Student: One loop of this target holds out a phenylalanine, a greasy ring next to a valine and an asparagine. How does an antibody grip a site like that? The target is an HNH endonuclease signature motif containing protein from Paenibacillaceae, or perhaps one domain of it; the HNH motif is best known from enzymes that cut DNA.
Target sequence: MVKRDRNKYYDENRRNKKAAAFYHSKEWISIRLTAMIRDNYLCQNCLDVKRFVNADVVDHTLPISLRWDLRLTLNNLRSLCHACHNAKTAEDKRRYE
The starting binder is an antibody Fv, heavy chain (H:) and light chain (L:): VH: QVQLQQSGADLVRPGASVKLSCTASGFDIRRYQMHWVKQRPEQGLEWIGRIFPVDGDTKYAPKFQDKATLTADTSSNTAYLQLSSLTSEDTAVYYCGRIGIEDSWGQGTTLTVSS VL: DIVMTQSQKLMSTSVGDRVSITCKASQIVFNILAWYQQKPGQSPKPLIYLASNRHTGVPDRFTGSGSGTDFTLTINNVQSDDLADYFCLQLFNLPFTFGAGTKLELK

Predicted structure:
Amino acid sequence: MVKRDRNKYYDENRRNKKAAAFYHSKEWISIRLTAMIRDNYLCQNCLDVKRFVNADVVDHTLPISLRWDLRLTLNNLRSLCHACHNAKTAEDKRRYE
Amino acid sequence: QVQLQQSGADLVRPGASVKLSCTASGFDIRRYQMHWVKQRPEQGLEWIGRIFPVDGDTKYAPKFQDKATLTADTSSNTAYLQLSSLTSEDTAVYYCGRIGIEDSWGQGTTLTVSS
Amino acid sequence: DIVMTQSQKLMSTSVGDRVSITCKASQIVFNILAWYQQKPGQSPKPLIYLASNRHTGVPDRFTGSGSGTDFTLTINNVQSDDLADYFCLQLFNLPFTFGAGTKLELK
């Protein structure tokens, strides 16, 4: 138990640092803005139900923890408002954890 | 077919205000940011600002902050540019547009400010 | 403000030539750059979005390239219909800013 919990902790900390570095990268700043421009700065989940709500974030449809190789792939990016992003984050935890 | 129809040419006196209109057909302005651009032969194209009609959020270039006011009326699918305290420097062609991937511009409105 | 510099204000060319129009940003704008064509008495016509993507209906002889700070619009096999002013626009940072333009004319 203790050794396995320590190894899991170190692995999660390493992934968190990698994700944080990615979200500060110039590549992320550029592709995030590209996705926002594609999506007309609107939450795409709200738009699917004919609601017009400004986007707050750009979400990875497949999380970067699952598909690091798709972190800069425009088709894996979707502009969302905070509410839709929070709901998607909760769904991802259920689906992939 | 996407079109942006702008109001007709205008001749106004210094010190007055004017409100230019831009009516969209073929799309809902709530789905886009609407931009305004000024063109003079010597100064080229200058971005004035943009409005997000769904909530009225605006951004302006600093030089237009105290000159221009952007508004929109989603029920008439129309964006507006109001210019205040007109001077000869405001004589120009003014364009409205969607800018970006789904890019479309109005035909332009010529404003002449003359004594 | 990000300054967009088009160093050539006027370019003389012949039908059938290959022409390259340049645009340089004073700061990195990544690929968030557009190109426009404007003929006398007309509104700007969109040519290129996101540095290299042609808008619908734009002929294949128009090619956008570059990223970061240095961008090029290339016109292959220039036609008389291509004689116009060409402007770049950066959409990365507010205020959005245009290049001063490059006029393309016949020799």

Tutor: That ring is target Phe52. In the starting model, H:Arg30, H:Arg31 and H:Val54 pack against it, while H:Phe52 lies on target Leu42 and Asn54 nearby. The light chain covers a helix instead, with L:Phe30, L:Ile32 and L:Phe92 around target Lys26, Ile29 and Leu33. Numbers simply count along each chain. Structures and binding outcomes alike are computed, not measured.

Student: Start with CDR-L1, then. True or false: compared with the starting design, the swap L:N31H changes predicted binding very little.

Tutor: False; predicted binding improves. L:Asn31 hydrogen-bonds to target Ser30 on the helix. L:His31 keeps that bond and adds one to target Thr34. A larger polar side chain probably suits this pair of hydroxyl-bearing residues. L:His31 is carried forward.

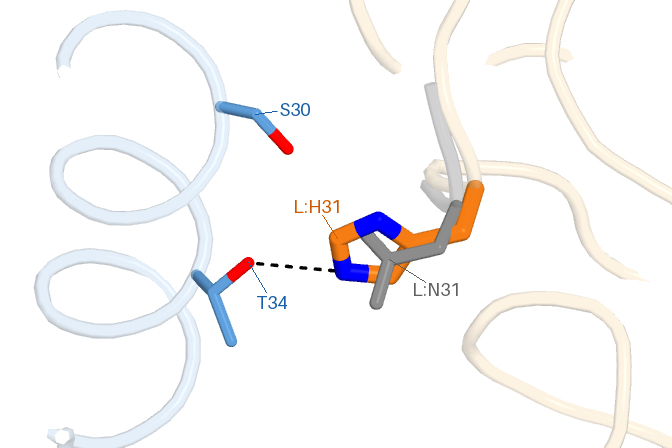
Close-up of L:N31H with target Ser30 and Thr34; the old side chain is gray, the new one orange and the target's residues blue. In every panel, a dashed line is a polar contact in that particular model; the text counts only contacts that most of the models share.

Student: Next, CDR-H1. With H:D28Y, is the binder predicted to attach to the target better than before?

Tutor: No, it is predicted to attach less well. H:Asp28 sits at the edge of the interface, only grazing target Phe52, and H:Tyr28 has no lasting contact with the target at all. The swap also removes a negative charge, which may matter more than the slight touch. H:Asp28 stays.

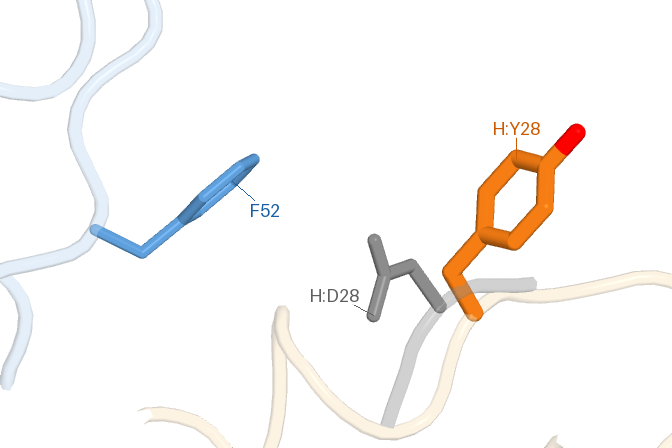
Close-up of H:D28Y with target Phe52.

Student: Give a verdict on H:R31E, also in CDR-H1: tighter, looser or the same predicted binding?

Tutor: Looser, by a large margin in the predictions. H:Arg31 lies across target Leu47 and Phe52. The model with H:Glu31 is too uncertain for its contacts to be read, so what replaces that packing is unknown. A likely factor is that glutamate is shorter and reverses the charge. H:Arg31 stays.

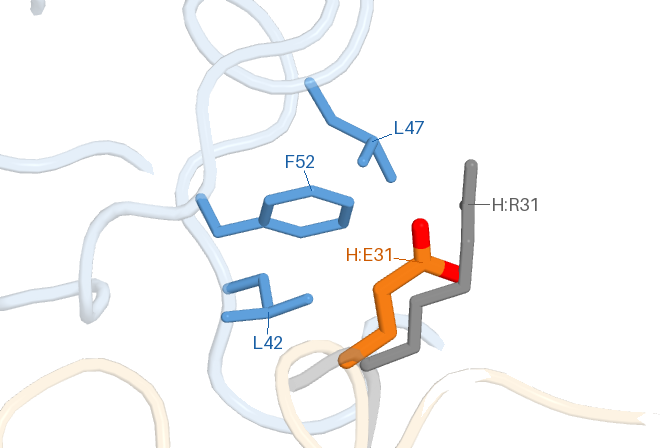
Close-up of H:R31E, laid onto the earlier design's pose, with target Leu42, Leu47 and Phe52.

Student: Now a candidate with two swaps, H:T58A in CDR-H2 and L:N93E in CDR-L3. How does its predicted binding compare with the best design so far?

Tutor: It is predicted to bind better. Yet neither position has a steady contact with the target, before or after. The one recorded change is elsewhere: H:Phe52 gives up packing on target Tyr41. The contacts don't explain the gain, and since the swaps came together, neither can be credited alone. Both H:Ala58 and L:Glu93 are carried forward.

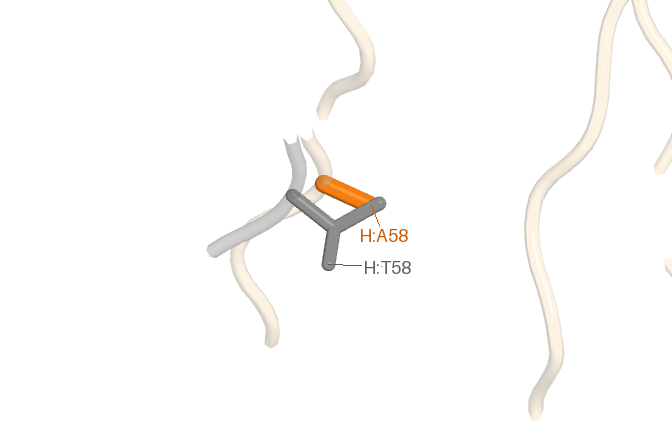
Close-up of H:T58A, where no target residue is close enough to be drawn.

Student: Back to the arginine in CDR-H1. What is the impact of H:R31T on predicted binding strength?

Tutor: Predicted binding strength drops sharply. This time the contacts can be read. H:Thr31 still packs on target Phe52, and its backbone hydrogen-bonds to target Asn40, but the packing on target Leu47 is gone. The short side chain probably covers too little of the surface that arginine spans. H:Arg31 stays again.

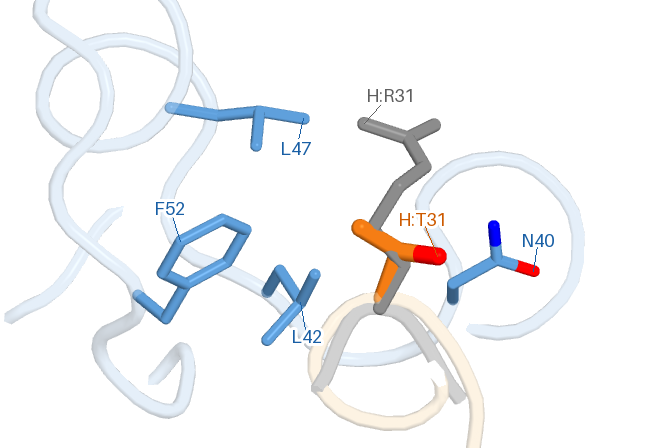
Close-up of H:R31T with target Asn40, Leu42, Leu47 and Phe52.

Student: Another pair: H:F52N in CDR-H2 with L:I32Y in CDR-L1. How does it look for predicted binding?

Tutor: Poor; binding is predicted to deteriorate greatly. Beforehand, H:Phe52 packs on target Leu42 and Asn54, and L:Ile32 on target Leu33 in the helix. Neither replacement is placed reliably in the model. Trading a greasy ring for a small polar group may well hurt, as may the bulkier tyrosine, but the pair doesn't show which matters. Both original residues stay.

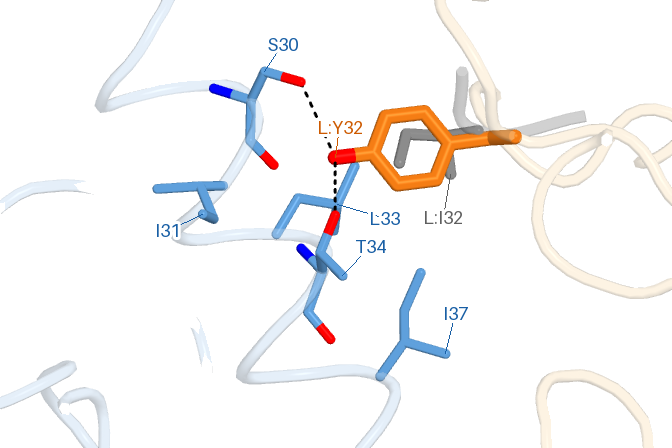
Close-up of L:I32Y with target Ser30, Ile31, Leu33, Thr34 and Ile37.

Student: True or false: compared with the best design so far, H:D28N changes predicted binding very little. Asparagine is close to aspartate in size, after all.

Tutor: False; predicted binding deteriorates. The faint touch on target Phe52 disappears, as it did with tyrosine. Because asparagine nearly matches aspartate in size but is neutral, the negative charge looks like the feature worth keeping. That is an inference, since no contact shows what the charge does. H:Asp28 stays.

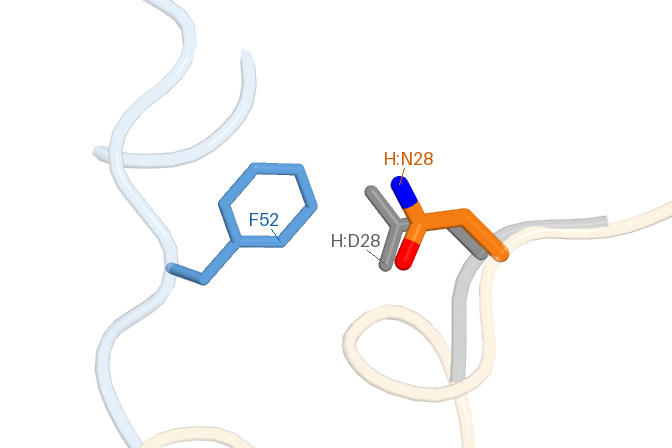
Close-up of H:D28N with target Phe52.

Student: Over to CDR-L3. After L:F92L, is the binder predicted to hold the target better than before?

Tutor: No, less well, according to the predictions. L:Phe92 packs on target Ile29 and Leu33, two greasy residues of the helix. L:Leu92 loses Ile29 and has only a marginal touch on Leu33. Leucine is greasy too, but it is smaller and has no ring, so it probably covers less of this patch. L:Phe92 stays.

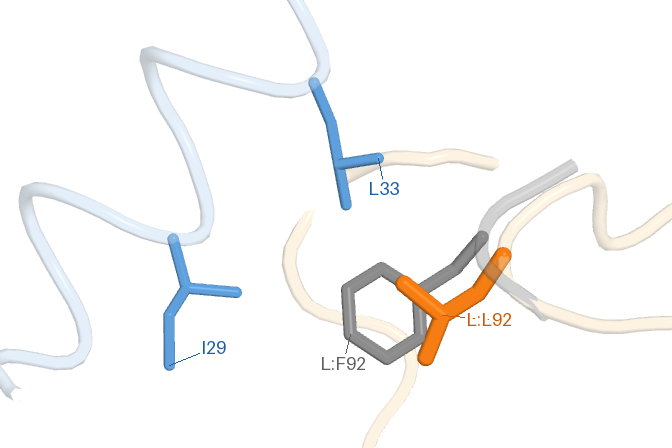
Close-up of L:F92L with target Ile29 and Leu33.

Student: A verdict, please, on H:R31I together with H:F52Q: tighter, looser or the same predicted binding?

Tutor: Much looser, as predicted. The swaps remove the arginine that packs on target Leu47 and Phe52, and the phenylalanine that packs on target Leu42 and Asn54. The new side chains have no dependable placement, so their contacts can't be read. One swap loses a long charged chain and the other an aromatic ring; either loss could be costly, and the pair can't separate them. Neither is kept.

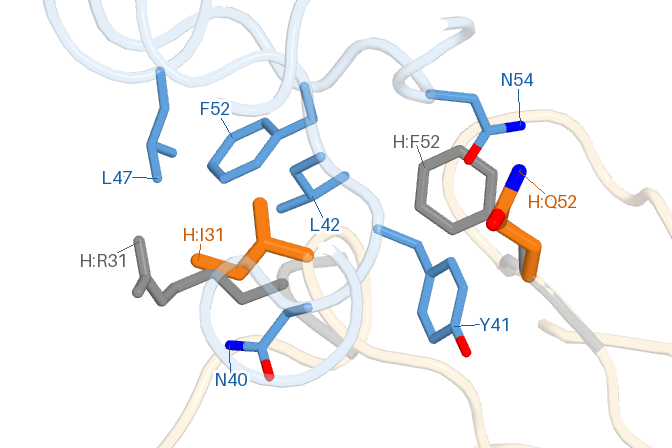
Close-up of H:R31I and H:F52Q, laid onto the earlier design's pose, with target Asn40, Tyr41, Leu42, Leu47, Phe52 and Asn54.

Student: Following H:Q33H in CDR-H1, how does the binder compare with the best design so far in predicted binding?

Tutor: It is predicted to bind better. H:Gln33 packs on target Tyr41; H:His33 does too, and also hydrogen-bonds to target Asn54. Nearby, H:Phe52 now reaches target Phe52 and Val53. There are losses as well: H:Asp55 gives up its hydrogen bond to Asn54, and H:Ile101 its packing on target Arg38. Histidine probably suits the spot by offering both a flat ring and a polar group. H:His33 is carried forward.

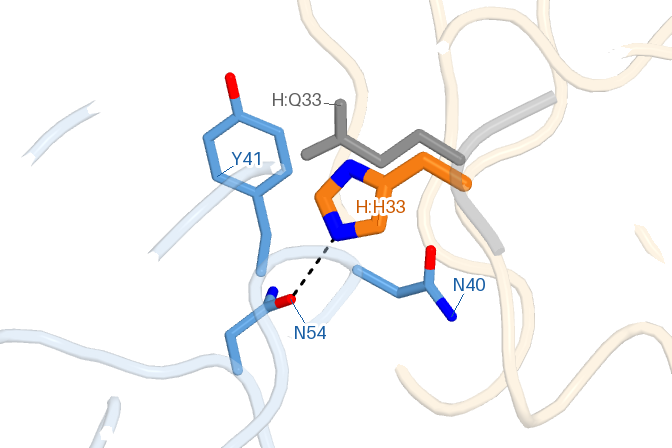
Close-up of H:Q33H with target Asn40, Tyr41 and Asn54.

Student: What is the impact of L:F30W, in CDR-L1, on predicted binding strength?

Tutor: Predicted binding strength decreases. L:Phe30 packs on target Lys26, Ile29 and Ser30. L:Trp30 keeps the lysine and the serine but loses Ile29. The bigger ring system is perhaps too bulky to settle against all three. L:Phe30 stays.

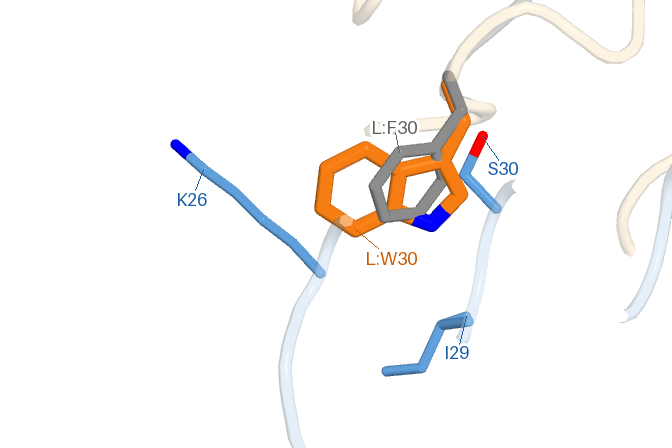
Close-up of L:F30W with target Lys26, Ile29 and Ser30.

Student: How does H:H33V look for predicted binding when H:D55G in CDR-H2 comes with it?

Tutor: Poor; binding is predicted to deteriorate. H:Val33 still packs on target Tyr41 but has no hydrogen bond to Asn54, and H:Gly55 drops the weak touch that H:Asp55 had on Asn54. H:Phe52 loses target Leu42, Phe52 and Val53 while gaining Tyr41. Two other gains, a backbone hydrogen bond from H:Arg31 to target Asn40 and H:Ile101 packing on Arg38, don't make up for it. Valine's lack of a polar group is a plausible cause, though the glycine may share the blame. H:His33 and H:Asp55 stay.

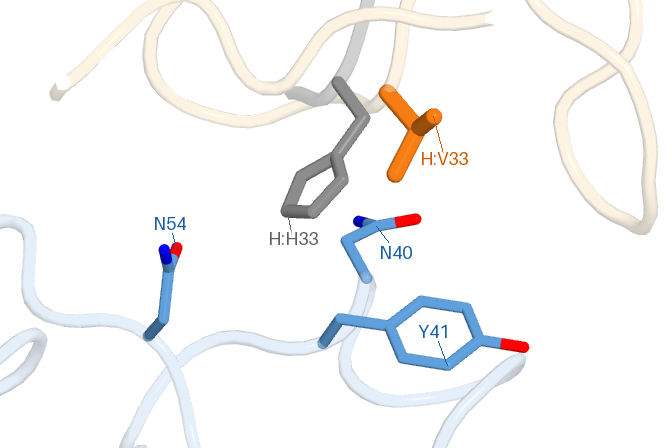
Close-up of H:H33V with target Asn40, Tyr41 and Asn54.

Student: True or false: compared with the best design so far, H:R50L in CDR-H2 plus L:F30Y in CDR-L1 changes predicted binding very little.

Tutor: False; predicted binding deteriorates severely. L:Tyr30 keeps all three contacts of L:Phe30, on target Lys26, Ile29 and Ser30. H:Arg50 had only a slight touch on target Tyr41, which H:Leu50 loses. There are even gains: H:His33 hydrogen-bonds to the backbone of target Asn40, and L:His31 packs on Ser30. The contacts don't account for so large a drop, and the pair leaves its source open. Both original residues stay.

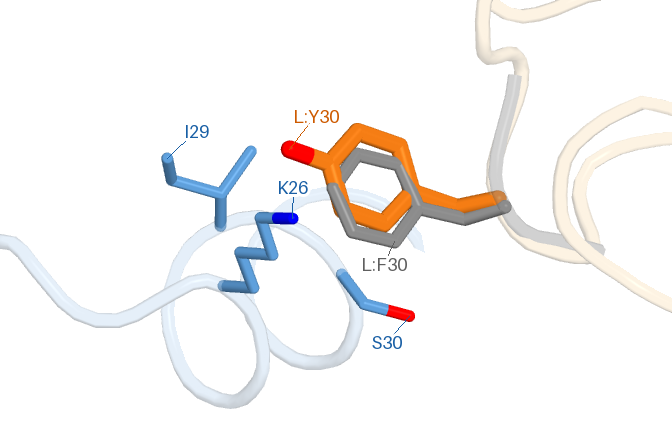
Close-up of L:F30Y with target Lys26, Ile29 and Ser30.

Student: Return to the histidine in CDR-L1. With L:H31F, is the binder predicted to attach better than before?

Tutor: No, it is predicted to attach less well. L:His31 hydrogen-bonds to target Ser30 and Thr34; L:Phe31 packs on both but bonds to neither. L:Ile32 also loses target Ile37, while H:Glu102 gains a hydrogen bond to Asn40. Phenylalanine has no polar group to offer the two hydroxyls, which probably counts against it. L:His31 stays.

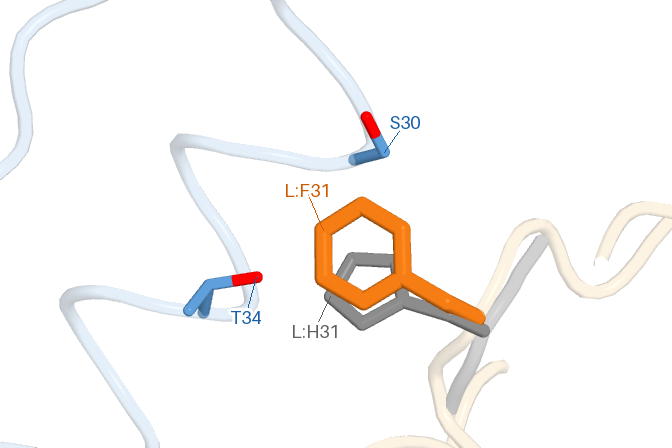
Close-up of L:H31F with target Ser30 and Thr34.

Student: Give a verdict on H:F52L in CDR-H2, this time on its own: tighter, looser or the same predicted binding?

Tutor: Looser, the predictions say. H:Phe52 packs on target Leu42, Phe52, Val53 and Asn54. H:Leu52 keeps Leu42 and Asn54 but loses Phe52 and Val53. The smaller side chain, greasy but not aromatic, likely can't cover the whole patch. H:Phe52 stays.

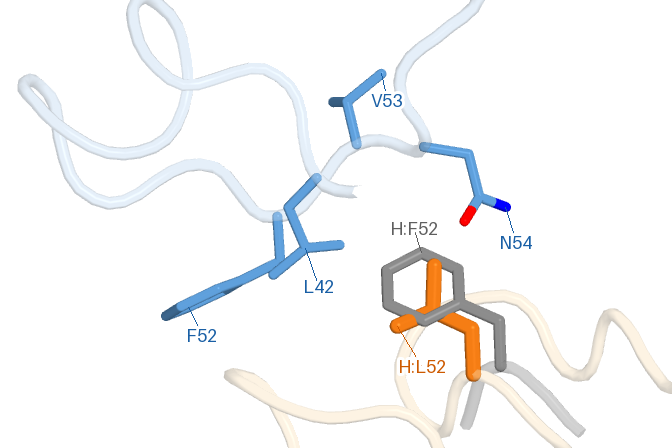
Close-up of H:F52L with target Leu42, Phe52, Val53 and Asn54.

Student: Following L:H31Y, how does the binder compare with the best design so far in predicted binding?

Tutor: It is predicted to bind comparably. L:Tyr31 packs on target Ser30 and Thr34 and hydrogen-bonds to Thr34 and to the backbone of Ser30. H:Ile101 gains Arg38 and H:Glu102 a hydrogen bond to Asn40, while L:Ile32 loses Ile37. Tyrosine has the hydroxyl that phenylalanine lacks, which may be why it holds level. With no predicted advantage, it isn't adopted, and L:His31 stays.

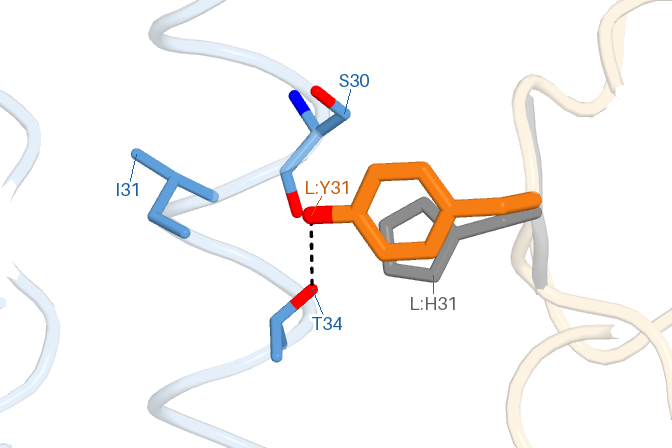
Close-up of L:H31Y with target Ser30, Ile31 and Thr34.

Student: Which design ends up best, then?

Tutor: The one carrying L:N31H, H:T58A, L:N93E and H:Q33H, predicted to bind far better than the starting design.
Final sequence: VH: QVQLQQSGADLVRPGASVKLSCTASGFDIRRYHMHWVKQRPEQGLEWIGRIFPVDGDAKYAPKFQDKATLTADTSSNTAYLQLSSLTSEDTAVYYCGRIGIEDSWGQGTTLTVSS VL: DIVMTQSQKLMSTSVGDRVSITCKASQIVFHILAWYQQKPGQSPKPLIYLASNRHTGVPDRFTGSGSGTDFTLTINNVQSDDLADYFCLQLFELPFTFGAGTKLELK

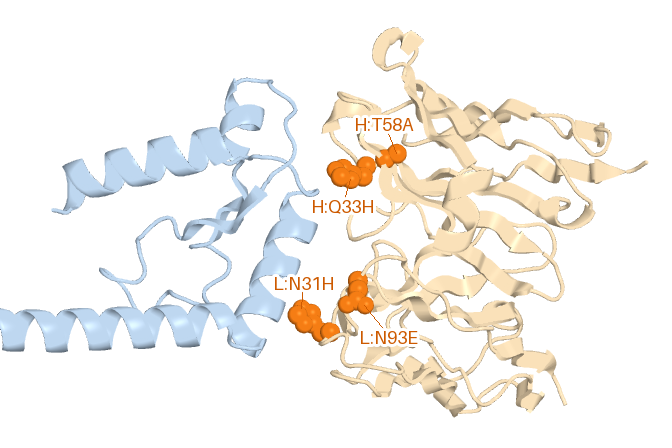
The whole final complex, target pale blue and binder pale orange, with the side chains that differ from the start as orange spheres.

Student: So what does this target want from a binder?

Tutor: Around target Phe52, the predictions favor a long, positively charged arginine at H:31: glutamate and threonine each cost a great deal, and isoleucine fell in a pair. They favor phenylalanine at H:52, where leucine alone was worse and asparagine and glutamine failed in pairs. H:33 calls for a ring that can also hydrogen-bond, so histidine over glutamine; valine lost too, though alongside another swap. At H:28, keep the negative charge.

On the helix, L:92 wants a full phenylalanine rather than leucine. L:30 also favors phenylalanine: tryptophan was worse, and tyrosine remains unresolved because it was tried only alongside the loss of H:Arg50. L:31 wants a side chain that can hydrogen-bond to target Ser30 and Thr34; histidine and tyrosine look equal, ahead of asparagine and phenylalanine.

Avoid shrinking the greasy or aromatic contacts, and don't assume bigger is better. Keep H:Arg50 and L:Ile32 as a precaution, since each was changed only within a losing pair. H:Ala58 and L:Glu93 are worth keeping together, though the contacts don't say why.